# Reading the interface between a minibinder and a radical SAM protein

The target is a bacterial radical SAM protein, or possibly one domain of it. Its binding site centres on a largely hydrophobic helical stretch near the C-terminus, with the N-terminus close by.

Target sequence: MNPFAGQIAYRMFRAWGRPEVLPLNYTFSLTARCNYRCATCRVQRSRVREMSADEYRKLFASLGGSPCWATFSGGEPFLREDLGDIVDSFCRTCRPRLVNIPTNGGFPVRIAEVARSLAKLHPGIGFIVNVSIDAVGERQDEIRGFPGAWENAVATIAEIKREQPHNLTVGIGTVVSKLNLGSFSGDRLALARLGAGSMVAEPAEIRAELMNQGLDIAPSAEEYLPIARLLTREMDSPRKRGWPGLARAFRRGYYLYAYRVLNGEGGLPCYAGFASVQIMPDGEVWACCIRGDRMGRLSDFGHDFGRLWRSGKARAARKIIKSRKCACPLANAAYTNMIFNFREGARVLANMLR

The binder is an 84-residue minibinder that meets this site with its second and fourth helices.

Starting sequence: MSEALKRFVRAAMRRAKSPEEYRLAVAMIFLKFVAEQGARPTRESFDRFVEEAAEELPEFPEETRERFKRDLRRLWRFVFGDGR

The predicted pose of the binder on its target:
Amino acid sequence: MNPFAGQIAYRMFRAWGRPEVLPLNYTFSLTARCNYRCATCRVQRSRVREMSADEYRKLFASLGGSPCWATFSGGEPFLREDLGDIVDSFCRTCRPRLVNIPTNGGFPVRIAEVARSLAKLHPGIGFIVNVSIDAVGERQDEIRGFPGAWENAVATIAEIKREQPHNLTVGIGTVVSKLNLGSFSGDRLALARLGAGSMVAEPAEIRAELMNQGLDIAPSAEEYLPIARLLTREMDSPRKRGWPGLARAFRRGYYLYAYRVLNGEGGLPCYAGFASVQIMPDGEVWACCIRGDRMGRLSDFGHDFGRLWRSGKARAARKIIKSRKCACPLANAAYTNMIFNFREGARVLANMLR
Amino acid sequence: MSEALKRFVRAAMRRAKSPEEYRLAVAMIFLKFVAEQGARPTRESFDRFVEEAAEELPEFPEETRERFKRDLRRLWRFVFGDGR
């Protein structure tokens, strides 16, 4: 799908409430379970039931061709034995362009086997496995709350690289927090040697999804600025032309945007509940993972997403989001919001002309 | 090309005083063209647009107008994948 060709409908939807088009960016939180005890996350405190594979199949049938991007997350998604079946069903039914599976890397062989199998089954779909690495060595183990977390992450990257289909990327995702500010630059050099296909970062924040209210983890703007500068320089050198040059341009734009948000300069108009959505493990639908604005529960609508999406509760949630001037550095939301902000989209394209 | 877009081309290009402002102007012009099409624009309509937009800039040097056209076509490739 061409995100610029669909821009008008989503902009009208946000501005005027119609047309009520389905989102193009879906996050499926498959489980609240996790095998790690990360310092920045308390997700396992949300003890909710998990939708069955059959419930997901009903949901996916109701989405049709609307998904362009999808993230299969949770606590640790690879704790679900049926993860491969769920994602395969989604790909067959919805035919997205990109599927992202963030993971702590705790199951190197299983992660690589599931990812490789999905990529081979769906050669026309892009797959990204983003391994969460916040530091190097023992510090990673400490932040992730699991002895051996560093070795597991390294092993996962190596296992995927051993036989990597052309449509499968292994990436490194770093959450920048007060816990890793001092080591970030040095660790970045070490992480680059692991040979991942991409390395992305975003600031830590309080999220309803993570149940981490009360933690003092978010960097200040002053603490984040040197990191933002380092990250933007990475996007400028070495330059790769061609596709996905557009993705690098958006990532560069995001790093500057995240700093501006932390510095109190405001955020872009938010499209959560219009162009993006979060589906929780028990089938409750949230507009986003940060605030958890509830839009309804799938079981109340026979797992027909369209009926939920056009419900009174969903409309009420969207009205609140429009009236609230949210500013958050959440990367997933920021990329969606940048696509639908005409000026930011132009800035991204202008960088491609450099 | 609409009269509104013609006015925008002239204003954006005349206002651009630096390489950064030029690149932003070209990107803005490209996106406004795409937005005017509503649906996916055709290569044929885009090729006409490129020539018409350059014709709105007669006061600019020929080299600048040719670079402007090349940069619009570069953005088309990046966004729509016309392949080379």

All structures and binding effects described here are computed, and none has been measured. Each round makes mutations in the template, the best binder so far, and they carry forward only if the variant is predicted to do better.

## Round 1

Leucine 31 to proline alters a helix 2 residue nestled among target Phe4, Phe342, Gly345, Ala346 and Leu349. Leucine 75 to glutamine alters a helix 4 residue lying against target Leu349 and Leu353. Does the pair improve predicted binding, or is it a liability?

It's a large predicted liability, and the template stays. No reliable bound arrangement emerges. Proline probably disrupts the helix, while glutamine brings a polar group to a greasy surface.

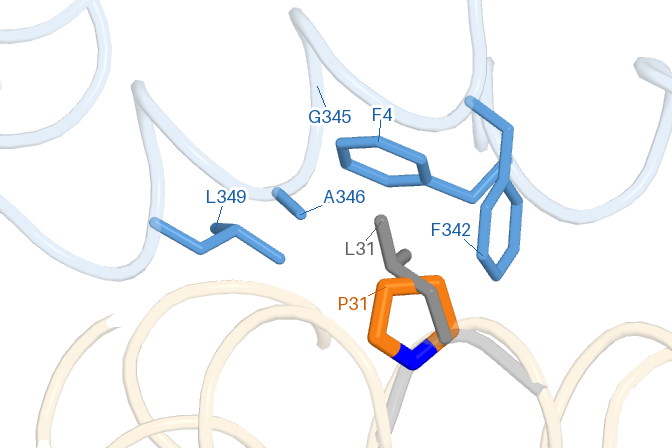
Leucine 31 to proline, overlaid on the template's pose, with the old side chain gray, the new one orange, and target Phe4, Phe342 and Leu349 blue. Each close-up shows one of several predicted models, with close polar atoms joined by dashes; the text counts only contacts that most of the models share.

## Round 2

Binder Met28 rests on target Phe342 and Ala346, and binder Val79 on target Phe4. Do methionine 28 to leucine and valine 79 to alanine hurt binding?

Yes, predicted binding suffers greatly, and both are dropped. The binder cannot be placed with confidence. Branched leucine may fit less well than flexible methionine, or alanine may leave a gap.

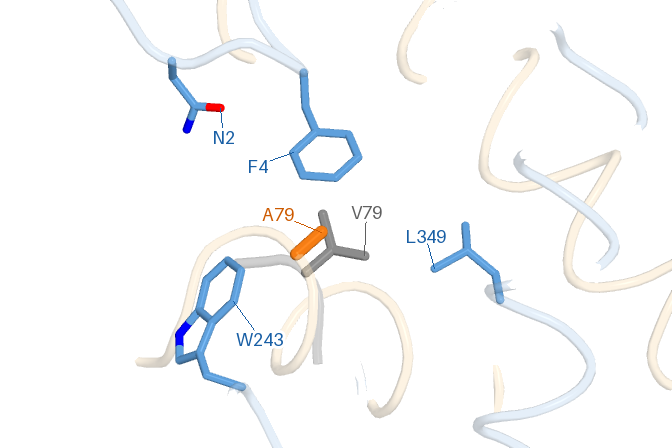
Valine 79 to alanine, with target Asn2, Phe4, Trp243 and Leu349.

## Round 3

Helix 4 receives aspartate 71 to glutamate, leucine 75 to glutamine and phenylalanine 80 to proline. Asp71 touches target Leu353, Leu75 touches target Leu349 and Leu353, and Phe80 grazes target Asn2. Do these mutations reduce binding to the target?

Yes, they sharply reduce predicted binding, so the template is unchanged. No convincing complex forms in the model. Glutamine 75, shared with round 1, is a suspect, although proline could also distort the helix's end.

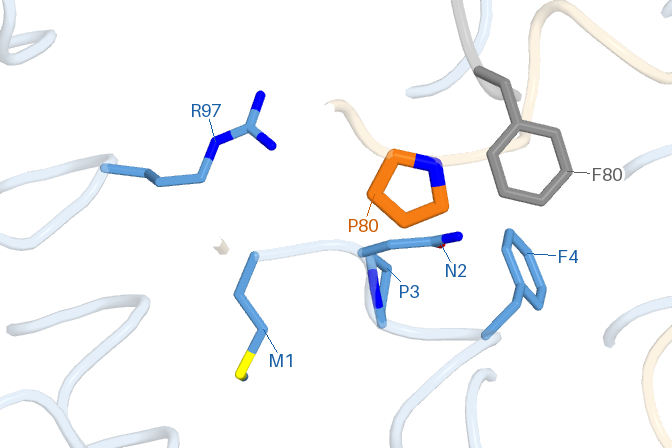
Phenylalanine 80 to proline, overlaid on the template's pose, with target Met1, Asn2, Pro3 and Phe4.

## Round 4

The mutations are leucine 31 to phenylalanine, valine 34 to phenylalanine and aspartate 71 to asparagine. Leu31 sits between target Phe4 and the C-terminal helix, Val34 brushes target Phe4, and Asp71 meets target Leu353. Do they improve binding, or are they a liability?

They're a predicted liability and are set aside. Phe31 contacts target Phe4, Gln7 and Phe342 but loses Gly345, Ala346 and Leu349. Phe34 settles on target Phe4, and Asn71 keeps target Leu353. The ring at position 31 may be too bulky for leucine's niche.

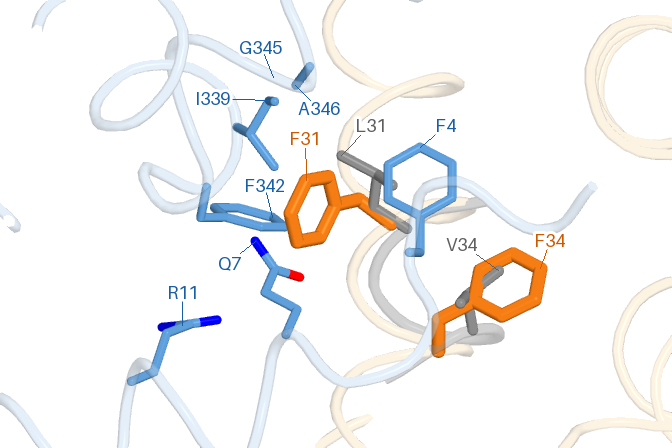
Leucine 31 to phenylalanine and valine 34 to phenylalanine, with target Phe4, Gln7 and Phe342.

## Round 5

Binder Leu24 leans on target Ala346, and binder Lys32 on target Phe342. Do leucine 24 to phenylalanine and lysine 32 to phenylalanine hurt binding?

Yes, they hurt modelled binding, and neither is kept. The binder's placement is too uncertain for contacts to explain why, though rigid rings may be hard to accommodate here.

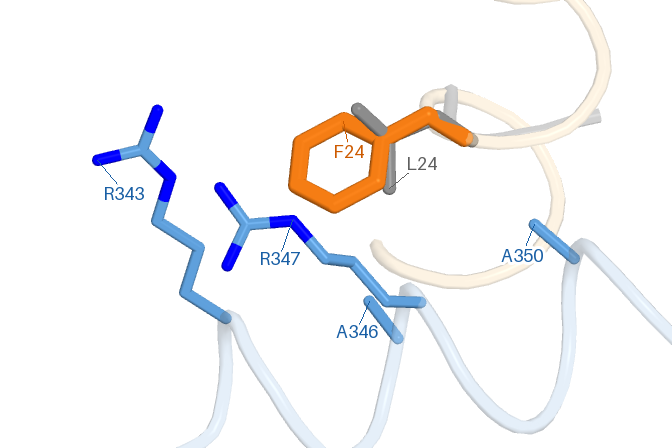
Leucine 24 to phenylalanine, with target Arg343, Ala346, Arg347 and Ala350.

## Round 6

This round pairs leucine 24 to methionine with valine 34 to phenylalanine. Leu24 contacts target Ala346, while Val34 only skims target Phe4. Does the pair reduce binding?

No, it increases predicted binding, and this variant becomes the template. Met24 keeps target Ala346 and reaches Arg343 and Arg347, whereas Phe34 merely grazes target Asn2. Binder Phe78 also gains a backbone-to-backbone hydrogen bond with target Gly242. Methionine is the likelier contributor, since its flexible chain can lie along arginine's hydrocarbon stem, but it is not tested alone.

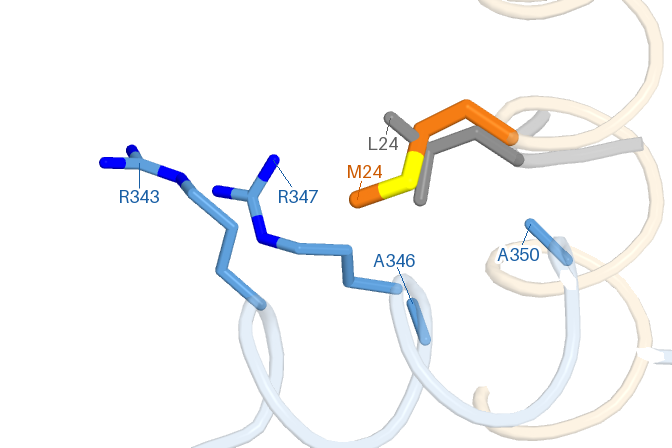
Leucine 24 to methionine, with target Arg343, Ala346 and Arg347.

## Round 7

Binder Ala27 is tucked against target Ala346, Leu349 and Ala350, while Arg40, in a binder loop, has no lasting target contact. Do alanine 27 to serine and arginine 40 to leucine improve binding, or are they a liability?

They're a severe predicted liability and are discarded. Ser27 keeps those neighbours and hydrogen-bonds to the backbone of target Ala350, and Leu40 brushes target Asn2. The bond may not repay the cost of burying a hydroxyl, or losing Arg40 may matter indirectly.

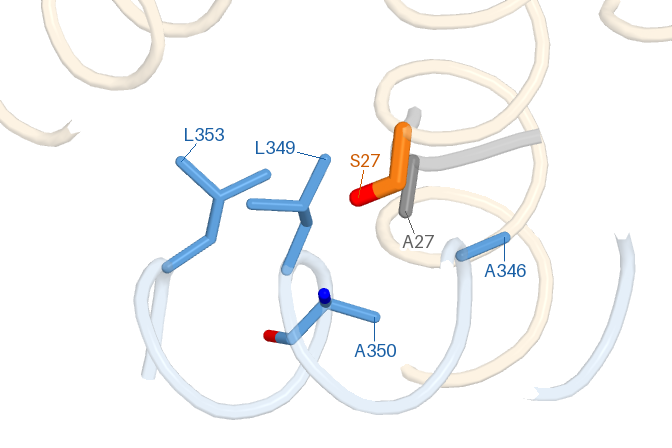
Alanine 27 to serine, with target Ala346, Leu349 and Ala350.

## Round 8

Arginine 23 to leucine comes with arginine 40 to lysine and arginine 77 to histidine. Only Arg23 has steady target partners: Ala350, Leu353 and Arg354. Do these mutations hurt binding?

Yes, computed binding falls steeply, and the template stands. Leu23 keeps target Leu353 and Arg354 but loses Ala350, while His77 lies against target Arg241 and hydrogen-bonds to it. Leucine may lack arginine's reach, but the contacts hardly explain so large a drop.

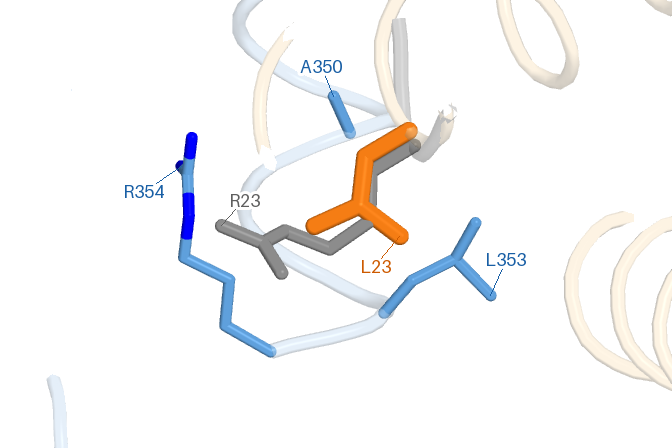
Arginine 23 to leucine, with target Ala350, Leu353 and Arg354.

## Round 9

In this template, Lys32 only just reaches target Phe342, and Arg40 makes no regular contact. Do lysine 32 to glutamine and arginine 40 to glycine reduce binding?

Yes, they greatly reduce predicted binding and are rejected. Contacts at both positions are unchanged, but binder Phe78 loses its backbone bond to target Gly242. Every variant replacing Arg40 fares badly, so it may support the binder's own structure, though other mutations always accompany the change.

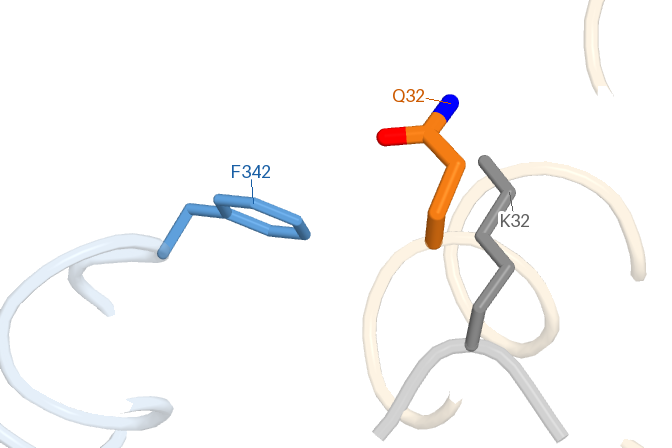
Lysine 32 to glutamine, with target Phe342.

## Round 10

The mutations are phenylalanine 30 to threonine, arginine 74 to methionine and phenylalanine 78 to isoleucine. The old side chains cover target Leu349, Leu353 and Met352 respectively, and Phe78's backbone bonds to target Gly242. Does the set improve binding, or is it a liability?

It's a predicted liability and is not adopted. Thr30 loses steady contact, and Met74 stays on target Leu353. Ile78 touches target Leu246 and Met352 but lacks the hydrogen bond. The lost packing and bond plausibly outweigh the added contact.

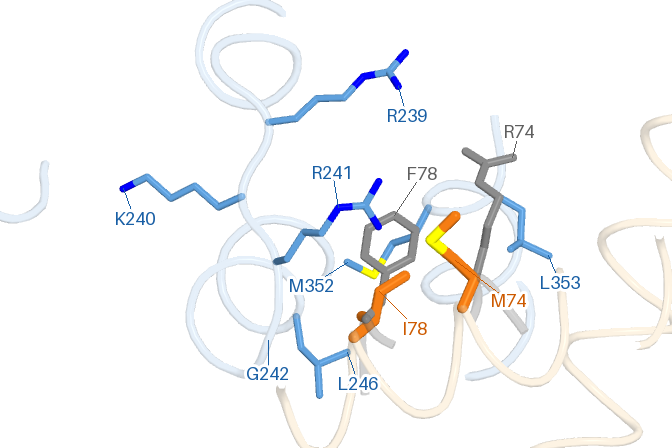
Phenylalanine 78 to isoleucine and arginine 74 to methionine, with target Gly242, Leu246, Met352 and Leu353.

## Round 11

Binder Pro41 lightly touches target Asn2, and binder Leu75 presses on target Leu349 and Leu353. Do proline 41 to valine and leucine 75 to isoleucine hurt binding?

Yes, predicted binding is far weaker, so the template remains. As in both rounds with glutamine 75, no dependable complex appears. Leucine's particular shape may matter, although removing proline could also loosen the loop.

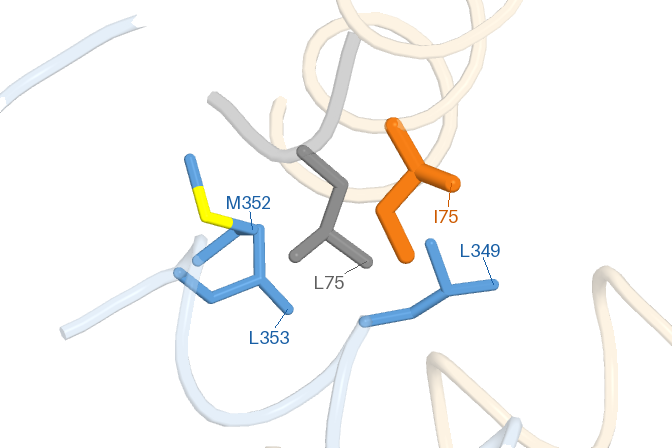
Leucine 75 to isoleucine, with target Leu349, Met352 and Leu353.

## Round 12

This round combines phenylalanine 34 to valine, alanine 35 to valine and phenylalanine 78 to asparagine. Phe34 grazes target Asn2, Ala35 has no steady partner, and Phe78 rests on target Met352 while bonding to Gly242. Do these mutations reduce binding?

No, they greatly increase predicted binding, and all three enter the template. Val34 meets target Phe4 and makes a backbone hydrogen bond with Asn2. Val35 reaches target Gln7 and Ile8. Asn78 keeps target Met352 and hydrogen-bonds to the Gly242 backbone.

Elsewhere, binder Gly38 gains a backbone bond with target Asn2, and binder Met28 and Val79 pick up target Ala346 and Leu246 respectively. A fuller grip on the target's N-terminus and a polar group beside its Gly242 loop probably help, but their shares cannot be separated.

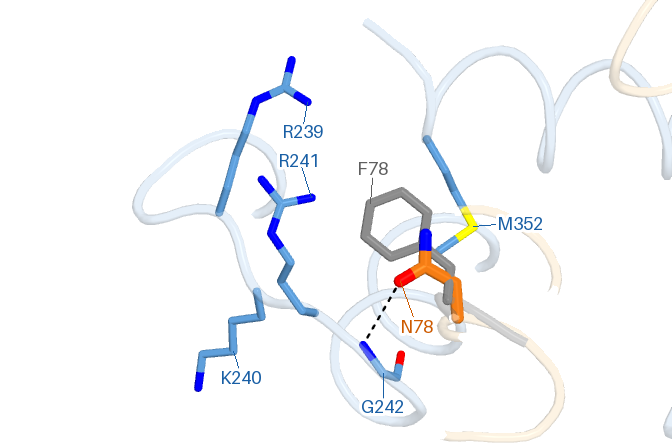
Phenylalanine 78 to asparagine, with target Arg241, Gly242 and Met352.

## Round 13

Binder Phe8, in helix 1, touches target Phe342. Binder Arg23 lies along target Leu353 and Arg354, despite the latter's matching charge. Do phenylalanine 8 to tyrosine and arginine 23 to serine improve binding, or are they a liability?

They're a major predicted liability and are dropped. Tyr8 holds no steady contact, and Ser23 scarcely reaches target Ala350 and Leu353. Binder Met24, Leu31 and Pro41 also lose some packing. These losses seem to outweigh any relief from charge repulsion.

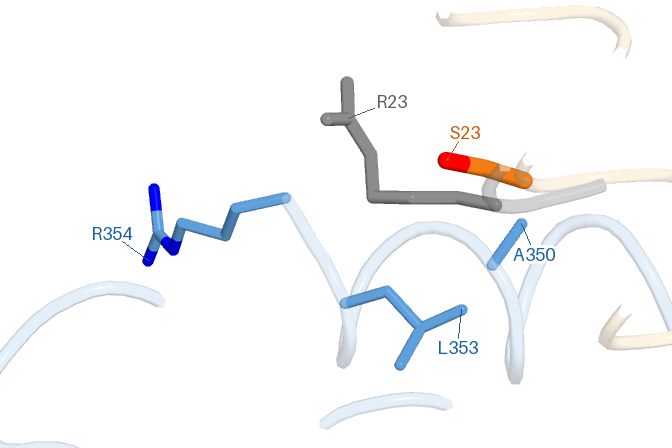
Arginine 23 to serine, with target Ala350, Leu353 and Arg354.

## Round 14

Arginine 23 to alanine replaces the side chain beside target Leu353 and Arg354. Arginine 74 to histidine replaces one that sits near target Arg239, rests on Leu353 and hydrogen-bonds to the Met352 and Leu353 backbones. Does the pair hurt binding?

Yes, it badly hurts modelled binding, and the template is retained. Ala23 touches target Ala350 and Leu353 but misses Arg354. His74 keeps its packing and the bond to target Met352, but not the bond to Leu353. Arginine's length probably serves both positions despite the nearby positive charges.

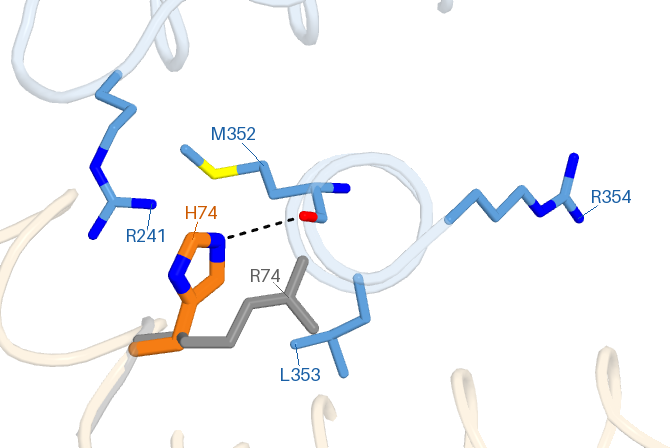
Arginine 74 to histidine, with target Met352, Leu353 and Arg354.

## Round 15

Binder Ala27 fits against target Ala346, Leu349 and Ala350, while binder Asn78 bonds to target Gly242 and touches Met352. Do alanine 27 to glycine and asparagine 78 to lysine reduce binding?

Yes, they reduce predicted binding, and neither carries forward. Gly27 only skims its neighbours. Lys78 keeps target Met352 but loses the Gly242 bond, and binder Arg74 loses its bond to target Met352. Glycine likely leaves a cavity, and lysine may suit the target's positively charged loop poorly.

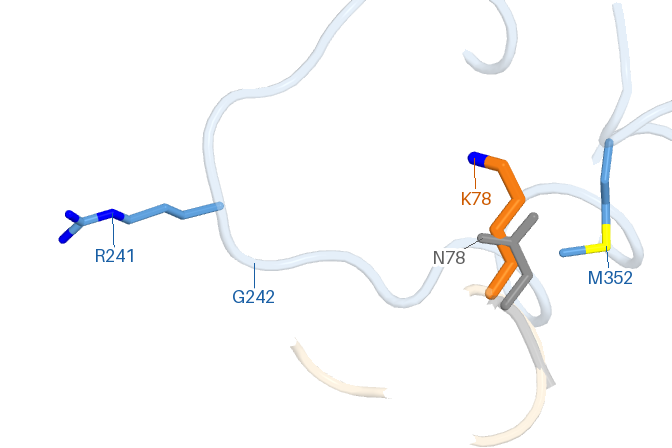
Asparagine 78 to lysine, with target Arg241, Gly242 and Met352.

## Round 16

Binder Leu31 spans target Phe4, Phe342, Gly345, Ala346 and Leu349, and binder Arg77 brushes target Gly242. Do leucine 31 to valine and arginine 77 to asparagine improve binding, or are they a liability?

They're a predicted liability and are not kept. Val31 loses target Gly345 and Leu349, while Asn77 still only brushes target Gly242. Binder Phe8 and Met28 leave target Phe342 as binder Val35 gains it. Valine appears too short for this niche.

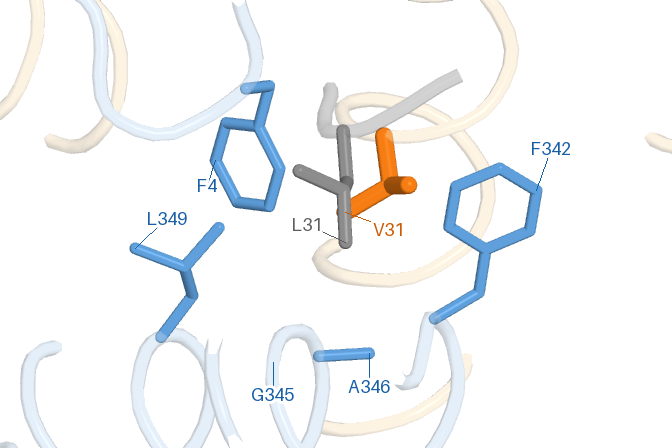
Leucine 31 to valine, with target Phe4, Phe342, Gly345, Ala346 and Leu349.

## What this target wants from a binder

The best design comes from round 12 and is predicted to bind far better than the start. It carries leucine 24 to methionine, alanine 35 to valine and phenylalanine 78 to asparagine, with position 34 back to valine.

Final sequence: MSEALKRFVRAAMRRAKSPEEYRMAVAMIFLKFVVEQGARPTRESFDRFVEEAAEELPEFPEETRERFKRDLRRLWRNVFGDGR

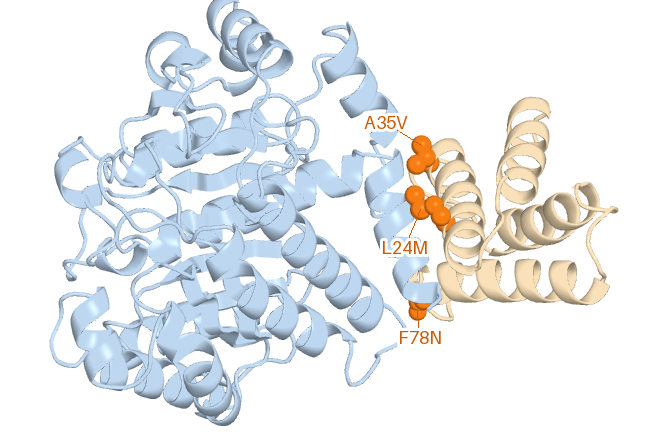
The whole final complex, with the target pale blue, the binder pale orange and side chains that differ from the start as orange spheres.

The predictions favor a closely fitted hydrophobic face against the target's C-terminal helix: small alanine at binder position 27, leucine at 31 and 75, phenylalanine at 30 and flexible methionine at 24 and 28. Around it, they favor valines at 34 and 35 against the target's N-terminus, valine at 79, long arginines at 23 and 74 beside target Leu353, and asparagine at 78 bonding to target Gly242.

Because mutations always come in groups, each preference is an inference. With that caution, the predictions argue against proline in the contacting helices, polar or resized side chains at 27 and 31, replacing Leu75, and giving up the binder's arginines at 23, 40 or 74.